# Reading a Mixed-Charge Binding Site: A Minibinder Worked Through Its Mutants

How should a small helical protein grip a surface that offers several kinds of chemistry at once? The site here sets a lysine among acidic residues, exposes backbone in a nearby loop, and presents a greasy helix face with a glutamate at its far edge. A binder must match charge with charge, satisfy polar groups, and still bury enough hydrophobic surface.

The target is a bacterial DUF4180 domain-containing protein, and the binder is a 92-residue minibinder. Every complex described here is a model, and every effect on binding is a prediction computed from such models; nothing was measured.

Target sequence: MEIKIIENNSIKTAILTSNECLITNLNEALDLISNAYYQGAEKLIIKKENLIPGFFDLKTGFAGDVLQKCSNYRMKLAIIGDFSKYKSNALKAFIVECNRGNQIYFVDSEQSAKEKLR

Starting binder sequence: GPFADMTAADYEREIERLQRLFDREESDERIREALDELGDVALDYMYAAQLSPAVRADLLDRFREIFRHPEDYSPREAFERVARAAREALRQ

The predicted pose of the binder on its target:
Amino acid sequence: MEIKIIENNSIKTAILTSNECLITNLNEALDLISNAYYQGAEKLIIKKENLIPGFFDLKTGFAGDVLQKCSNYRMKLAIIGDFSKYKSNALKAFIVECNRGNQIYFVDSEQSAKEKLR
Amino acid sequence: GPFADMTAADYEREIERLQRLFDREESDERIREALDELGDVALDYMYAAQLSPAVRADLLDRFREIFRHPEDYSPREAFERVARAAREALRQ
Repeated sequence: MEIKIIENNSIKTAILTSNECLITNLNEALDLISNAYYQGAEKLIIKKENLIPGFFDLKTGFAGDVLQKCSNYRMKLAIIGDFSKYKSNALKAFIVECNRGNQIYFVDSEQSAKEKLR
Repeated sequence: GPFADMTAADYEREIERLQRLFDREESDERIREALDELGDVALDYMYAAQLSPAVRADLLDRFREIFRHPEDYSPREAFERVARAAREALRQ
């Protein structure tokens, strides 16, 4: 598990540096979240490619379960990727709703992730 | 408007279309494709329609059971369960 910790204003952010699909089920997501938590992070940045495609298929329930685990650890999440090509109206609505909230953000760059998580 | 929103009638039409496809199909691959489309149609309806929060939550719970682990069900059994849940949502 390749996590980099950065700190800004006494708040630690964990960044998953791998480009591989490492999160294929809830246990793997929990392992990542808990590892980041025990390193003192309150924020987690991952990439779209780190997640199995089923995360973006809302009818599987995987996204909801991951968000619940982040909430349990009081960890905010940013996912970096290109989300403009999805056709599902439900997924588009979900992304808009998340980006207007304060728990999870779908962004197009690491810099945008850091800004949203500030 | 220009939303391409689904009405209850649009939803019924799509379920009937997918049911007819399912009824004639012998290929597991093709049945899985119809199942995936049925789930997507139902999700789009839930977000476009003013379903009660309880109806939407119930449908998502049933979908989670099937779509999380599609390999745990025969394609035909999965389709039948999802179609039943979708039709029940229409009767709400």

In the starting model, binder helices 2 and 3 do most of the work. On helix 2, D36 and D40 form salt bridges with target K59, although both also lie near the like-charged target D57. L43 rests on target L58, K59 and A90, Y47 covers A90 and A93, and D44 hydrogen-bonds to the backbone of A90. On helix 3, F63 and F67 lie against K59, R64 against G61, and R68 reaches T60, G61 and D65. This design is the first current lead.

## 1. L43→F

The first mutant carries one edit, L43→F, in the middle of binder helix 2. It is predicted to be tolerated, with about the same standing as the current lead, which stays in place. L43 touches target L58, K59 and A90, and F43 touches the same three. One hydrophobic side chain replaces another, which probably explains why so little changes.

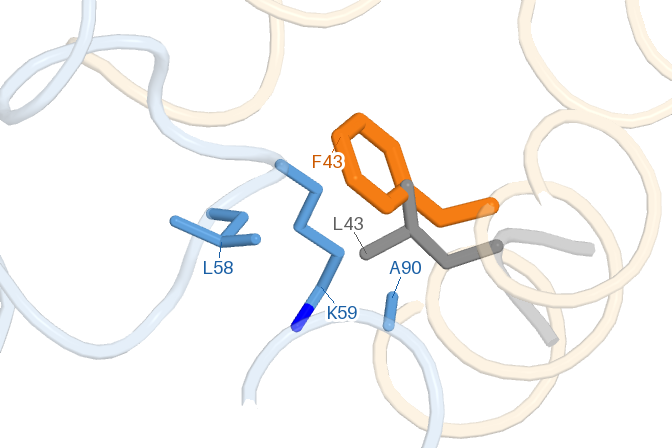
L43→F on the binder, with the old side chain in gray, the new one in orange and target residues L58, K59 and A90 in blue. These views use one predicted model apiece and draw its polar contacts as dashes; a bond that most other predictions lack is treated as absent in the text.

## 2. D44→L

Next comes D44→L, one position further along helix 2. The edit is predicted to be damaging, and the current lead is kept. D44 sits against target N89 and hydrogen-bonds to the backbone of A90. For L44 the model finds no reliable placement, so its new contacts are unknown. A likely reason for the loss is that leucine's side chain cannot hydrogen-bond.

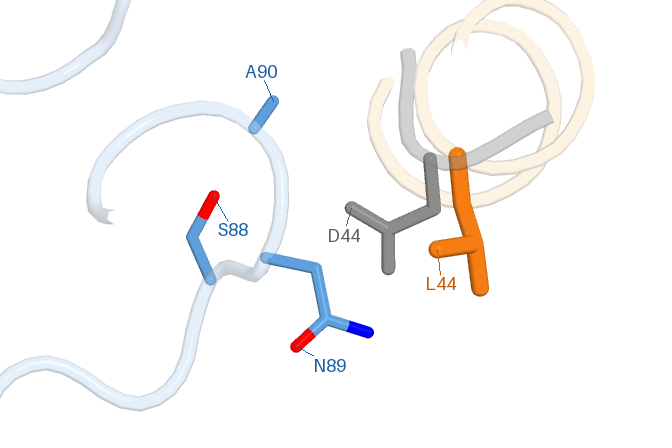
D44→L, with the mutant laid onto the earlier design's pose, near target S88, N89 and A90.

## 3. R68→Q

This mutant changes helix 3 with R68→Q. The edit is predicted to be advantageous, and the mutant becomes the current lead. R68 hydrogen-bonds to the backbone of target T60 and G61 and forms a salt bridge with D65. Q68 keeps the bond to the T60 backbone, rests on T60 as well, and hydrogen-bonds to D65. Glutamine seems able to serve this polar corner without a charge, though the contacts alone do not show why it should do better than arginine.

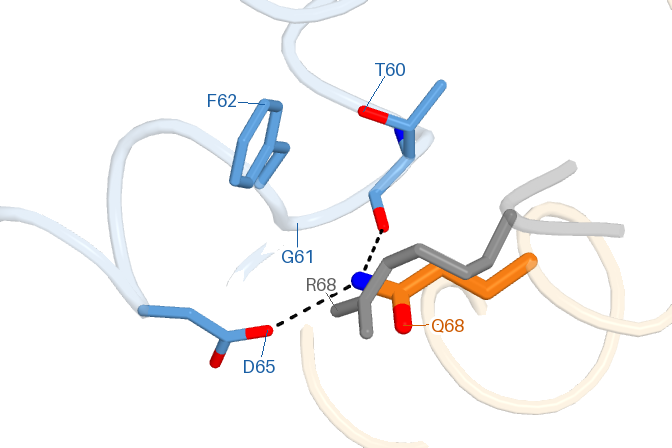
R68→Q on the binder, near target T60, G61, F62 and D65.

## 4. A4→N, R56→Q and R64→E

Three edits arrive together: A4→N in the loop near the start of the chain, and R56→Q and R64→E on helix 3. The combination is predicted to be strongly damaging, and the current lead stands. In that lead, A4 only grazes target N89, R56 forms a salt bridge with E97, and R64 lies on G61 while pairing with D65. The mutant has no dependable pose. Losing positive charge opposite two target acids may well contribute, but the edits cannot be separated.

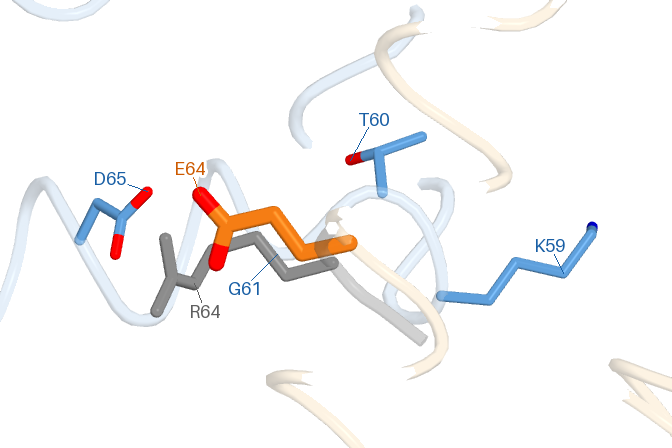
R64→E on the binder, near target K59, T60, G61 and D65.

## 5. Y47→N

Here the single edit is Y47→N, on the part of helix 2 that faces the target's greasy helix. It is expected to hurt badly, so the current lead is unchanged. Y47 covers target L58, A90, A93 and F94, four residues at once. N47 cannot be placed with confidence. Asparagine is smaller, more polar and lacks an aromatic ring, so it is probably a poor substitute on this mostly hydrophobic surface.

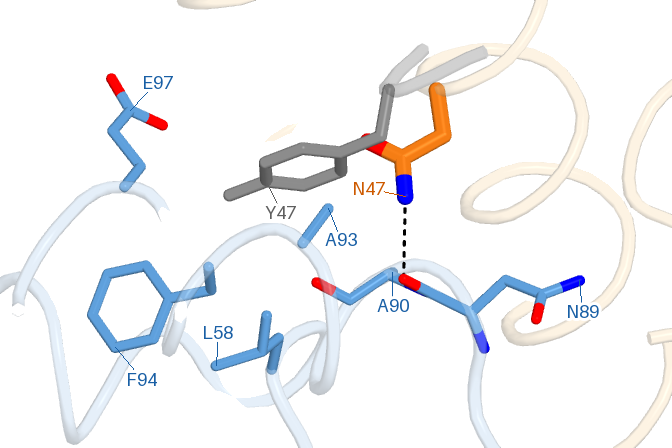
Y47→N on the binder, near target L58, N89, A90, A93, F94 and E97.

## 6. F3→I, L43→E and F67→Y

This mutant combines F3→I in the first loop, L43→E on helix 2 and F67→Y on helix 3. Together they are predicted to be severely damaging, and the current lead is retained. F3 has no lasting contact with the target, L43 rests on L58, K59 and A90, and F67 lies against K59. No trustworthy interface emerges for the mutant. Placing a charged glutamate where leucine met L58 and A90 is a plausible problem, but the trial does not isolate it.

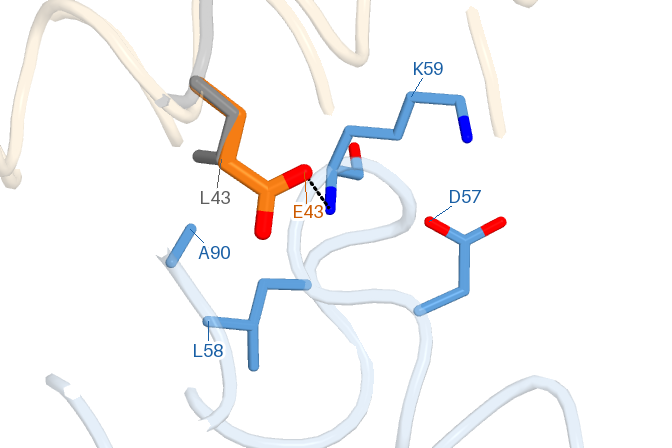
L43→E on the binder, near target D57, L58, K59 and A90.

## 7. G1→S, E26→T and L43→I

The edits are G1→S at the start of the chain, E26→T in a loop, and L43→I on helix 2. As a set they are predicted to be advantageous, and all three are carried forward in a new current lead. S1 gains a hydrogen bond to target N89, while position 26 touches nothing before or after. I43 keeps L58 and K59 but gives up A90. Elsewhere, D40 now also rests on K59 and F67 reaches T60, while R64 shifts its packing from G61 to D65. Any of these changes might help; the trial cannot say which edit matters.

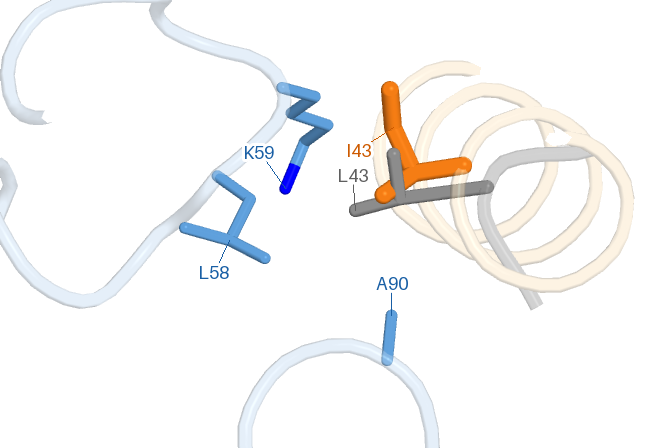
L43→I on the binder, near target L58, K59 and A90.

## 8. I43→Y

Position 43 changes again, now by I43→Y alone. This is predicted to be damaging, and the current lead remains. Y43 holds L58 and K59 and even adds A90, yet its neighbors lose ground: Y47 gives up L58 and F94, and Q68 no longer rests on T60. The larger side chain may gain its own contact at the expense of those around it.

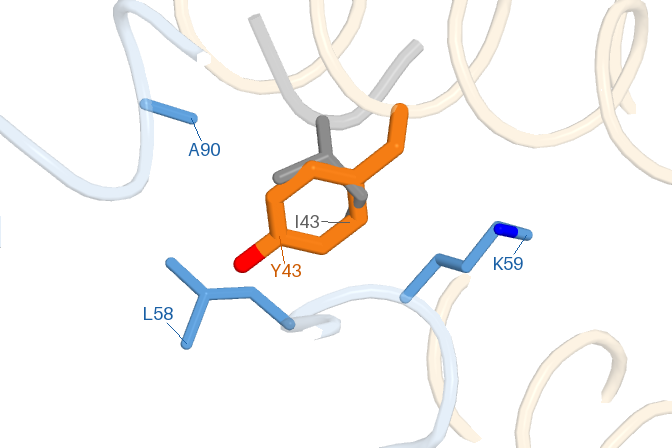
I43→Y on the binder, near target L58, K59 and A90.

## 9. Y47→Q

The edit Y47→Q returns to the greasy end of helix 2. It is expected to hurt greatly, leaving the current lead as it was. Y47 covers target L58, A90 and F94, whereas Q47 keeps only A90. I43 also loses L58, and Q68 loses its packing on T60. Glutamine is longer than asparagine but still polar and without a ring, so the shortfall is plausibly one of aromatic, hydrophobic surface.

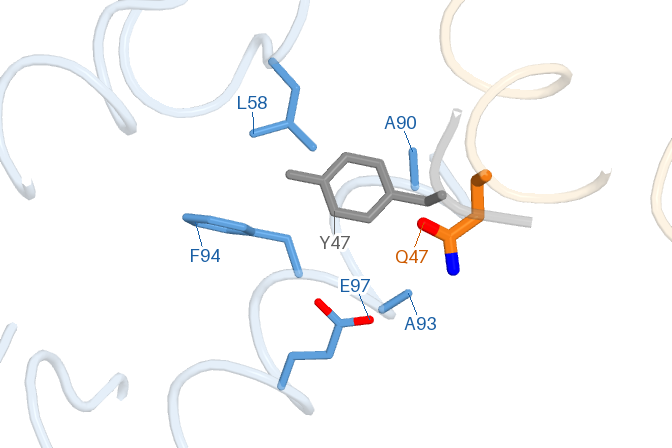
Y47→Q on the binder, near target L58, A90, A93, F94 and E97.

## 10. D36→Y, G39→T and F67→Q

Two edits fall on helix 2, D36→Y and G39→T, and one on helix 3, F67→Q. The trio is predicted to be strongly damaging, and the current lead is kept. In that lead, D36 pairs with target K59, G39 lies at its margin, and F67 rests on K59 and T60. The mutant is modelled in a different pose: Y36 meets target S34, N35 and Y38, T39 meets Y38 and Y73, and Q67 meets Y37, G40 and A41. Removing an acid and an aromatic ring from around K59 may loosen the original arrangement, though no single edit can be blamed.

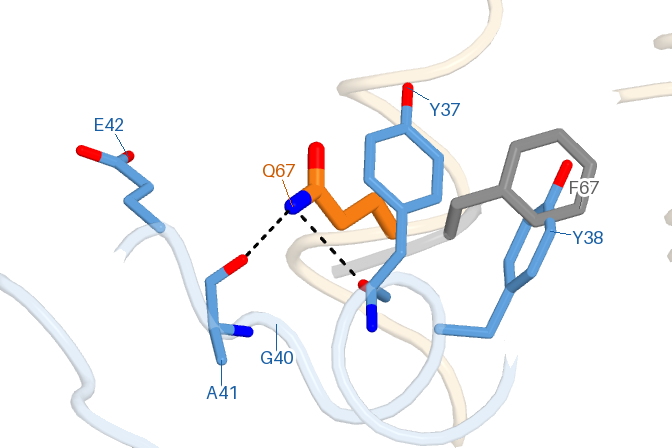
F67→Q, with the old binder laid onto the new pose, near target Y37, Y38, G40, A41 and E42.

## 11. R81→I

This edit, R81→I, lies on helix 4, away from the interface. It is predicted to be advantageous, and the mutant becomes the current lead. Neither side chain touches the target. Elsewhere, binder L60 now rests on target K59, and R64 hydrogen-bonds to the backbone of G61 while giving up its packing on D65. How a distant edit would bring this about is not clear from the contacts.

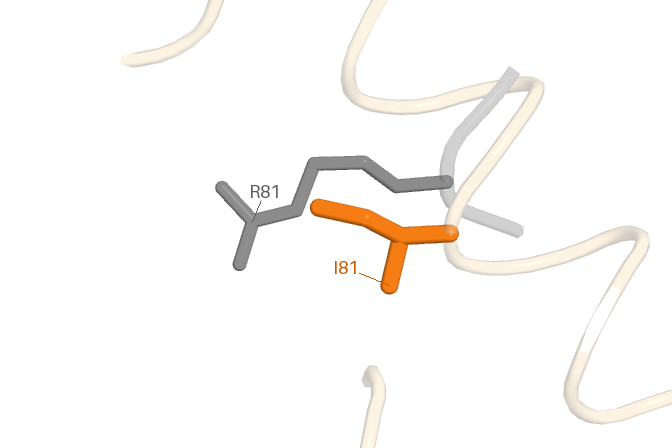
R81→I on helix 4 of the binder, with no target residue close enough to be drawn.

## 12. D40→E, F63→L and R64→T

The mutant joins D40→E on helix 2 to F63→L and R64→T on helix 3. The set is predicted to be highly damaging, and the current lead holds. D40 forms a salt bridge with target K59, F63 only brushes K59, and R64 bonds to the G61 backbone and pairs with D65. The mutant yields no reliable pose. Threonine cannot replace arginine's charge opposite D65, which may matter, but the three effects remain entangled.

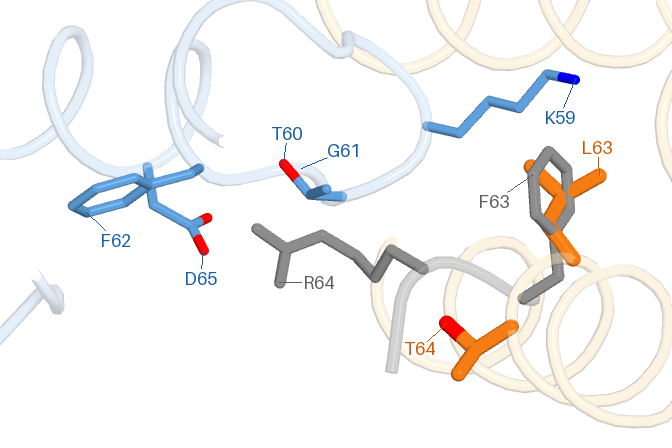
R64→T and F63→L on the binder, near target K59, T60, G61, F62 and D65.

## 13. D36→R

D36→R reverses a charge on helix 2. On its own, this edit is predicted to be severely damaging, and the current lead does not change. D36 forms a salt bridge with target K59 while sitting near the like-charged D57. R36 has no confident placement. The likeliest reason is that arginine gives up the attraction to K59 and sets positive against positive; any appeal to D57 evidently does not compensate in the prediction.

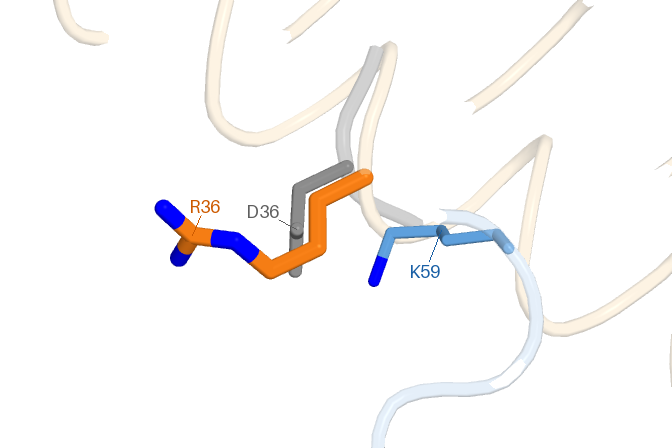
D36→R, with the mutant laid onto the earlier design's pose, near target K59.

## 14. A57→Q

A57→Q sits on helix 3, beside R56 but without a target contact of its own. The edit is expected to hurt, and the current lead stays. Q57 does not reach the target either. What changes is nearby: L60 leaves target K59, and R64 loses its hydrogen bond to the G61 backbone. The larger polar side chain may disturb helix 3 indirectly, but the contacts do not settle it.

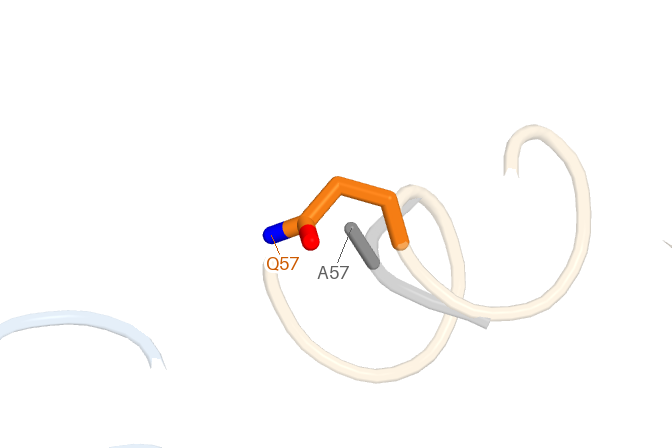
A57→Q on helix 3 of the binder, with no target residue close enough to be drawn.

## 15. R56→H

The neighboring edit is R56→H. Alone, it is predicted to be strongly damaging, so the current lead is kept. R56 forms a salt bridge with target E97; H56 has no steady target contact. I43 gains A90 and R64 packs on D65, but L60 loses K59 and R64 loses the G61 backbone. Histidine is shorter and usually uncharged near neutral pH, making it a doubtful partner for E97.

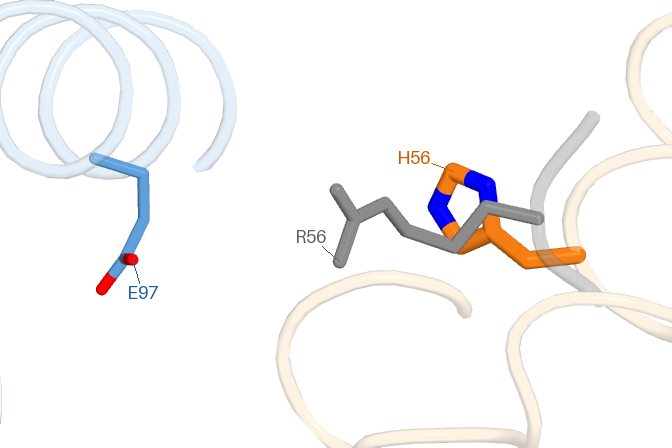
R56→H on the binder, near target E97.

## 16. F22→H

F22→H lies on helix 1, outside the interface. It is predicted to be tolerated, neither better nor worse to any clear degree, and the current lead remains. Neither F22 nor H22 touches the target, and no other contact is seen to change, which fits the flat result.

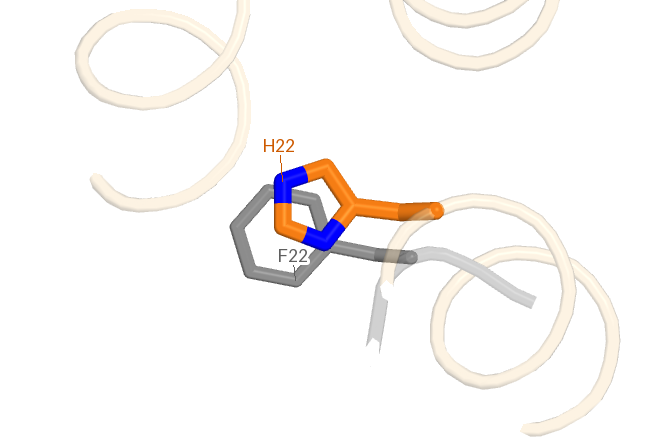
F22→H on helix 1 of the binder, with no target residue close enough to be drawn.

## The overall best design

The best design is the mutant from trial 11, which carries R68→Q, G1→S, E26→T, L43→I and R81→I. It is predicted to be far better than the starting binder.

Best binder sequence: SPFADMTAADYEREIERLQRLFDRETSDERIREALDELGDVAIDYMYAAQLSPAVRADLLDRFREIFQHPEDYSPREAFEIVARAAREALRQ

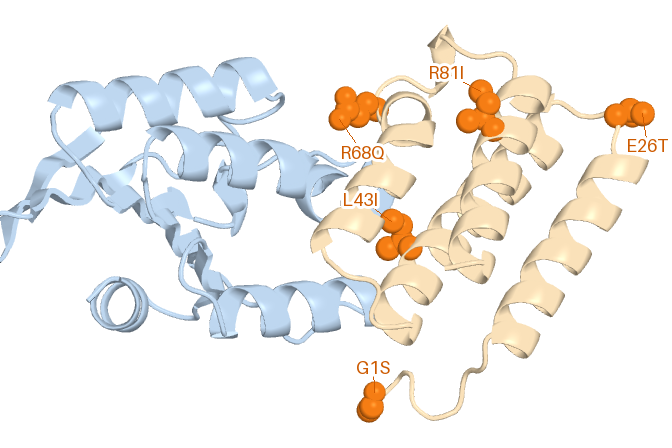
The whole final complex, with the target in pale blue, the binder in pale orange and the side chains that differ from the start as orange spheres.

## What this target wants from a binder

The predictions favor an acid at binder position 36 to pair with target K59; reversing that charge is strongly disfavored. D40 plays a similar role, but was changed only alongside other edits. At position 44, aspartate is favored over leucine beside N89 and A90.

Position 43 wants a hydrophobic side chain of moderate size. Leucine and phenylalanine are predicted to be equivalent, isoleucine appears in a favored set, and tyrosine is disfavored. Position 47 gives the clearest lesson: keep tyrosine over L58, A90 and F94, since both polar amides are predicted to be highly damaging.

On helix 3, position 56 needs arginine's positive charge for E97. R64, facing G61 and D65, and F67, over K59 and T60, look worth keeping, though their replacements were tried only in combinations. At position 68, glutamine is favored over arginine.

Finally, residues away from the interface are not automatically neutral. The predictions favor isoleucine at 81, disfavor glutamine at 57 and are indifferent to histidine at 22, so such edits deserve testing rather than assumption.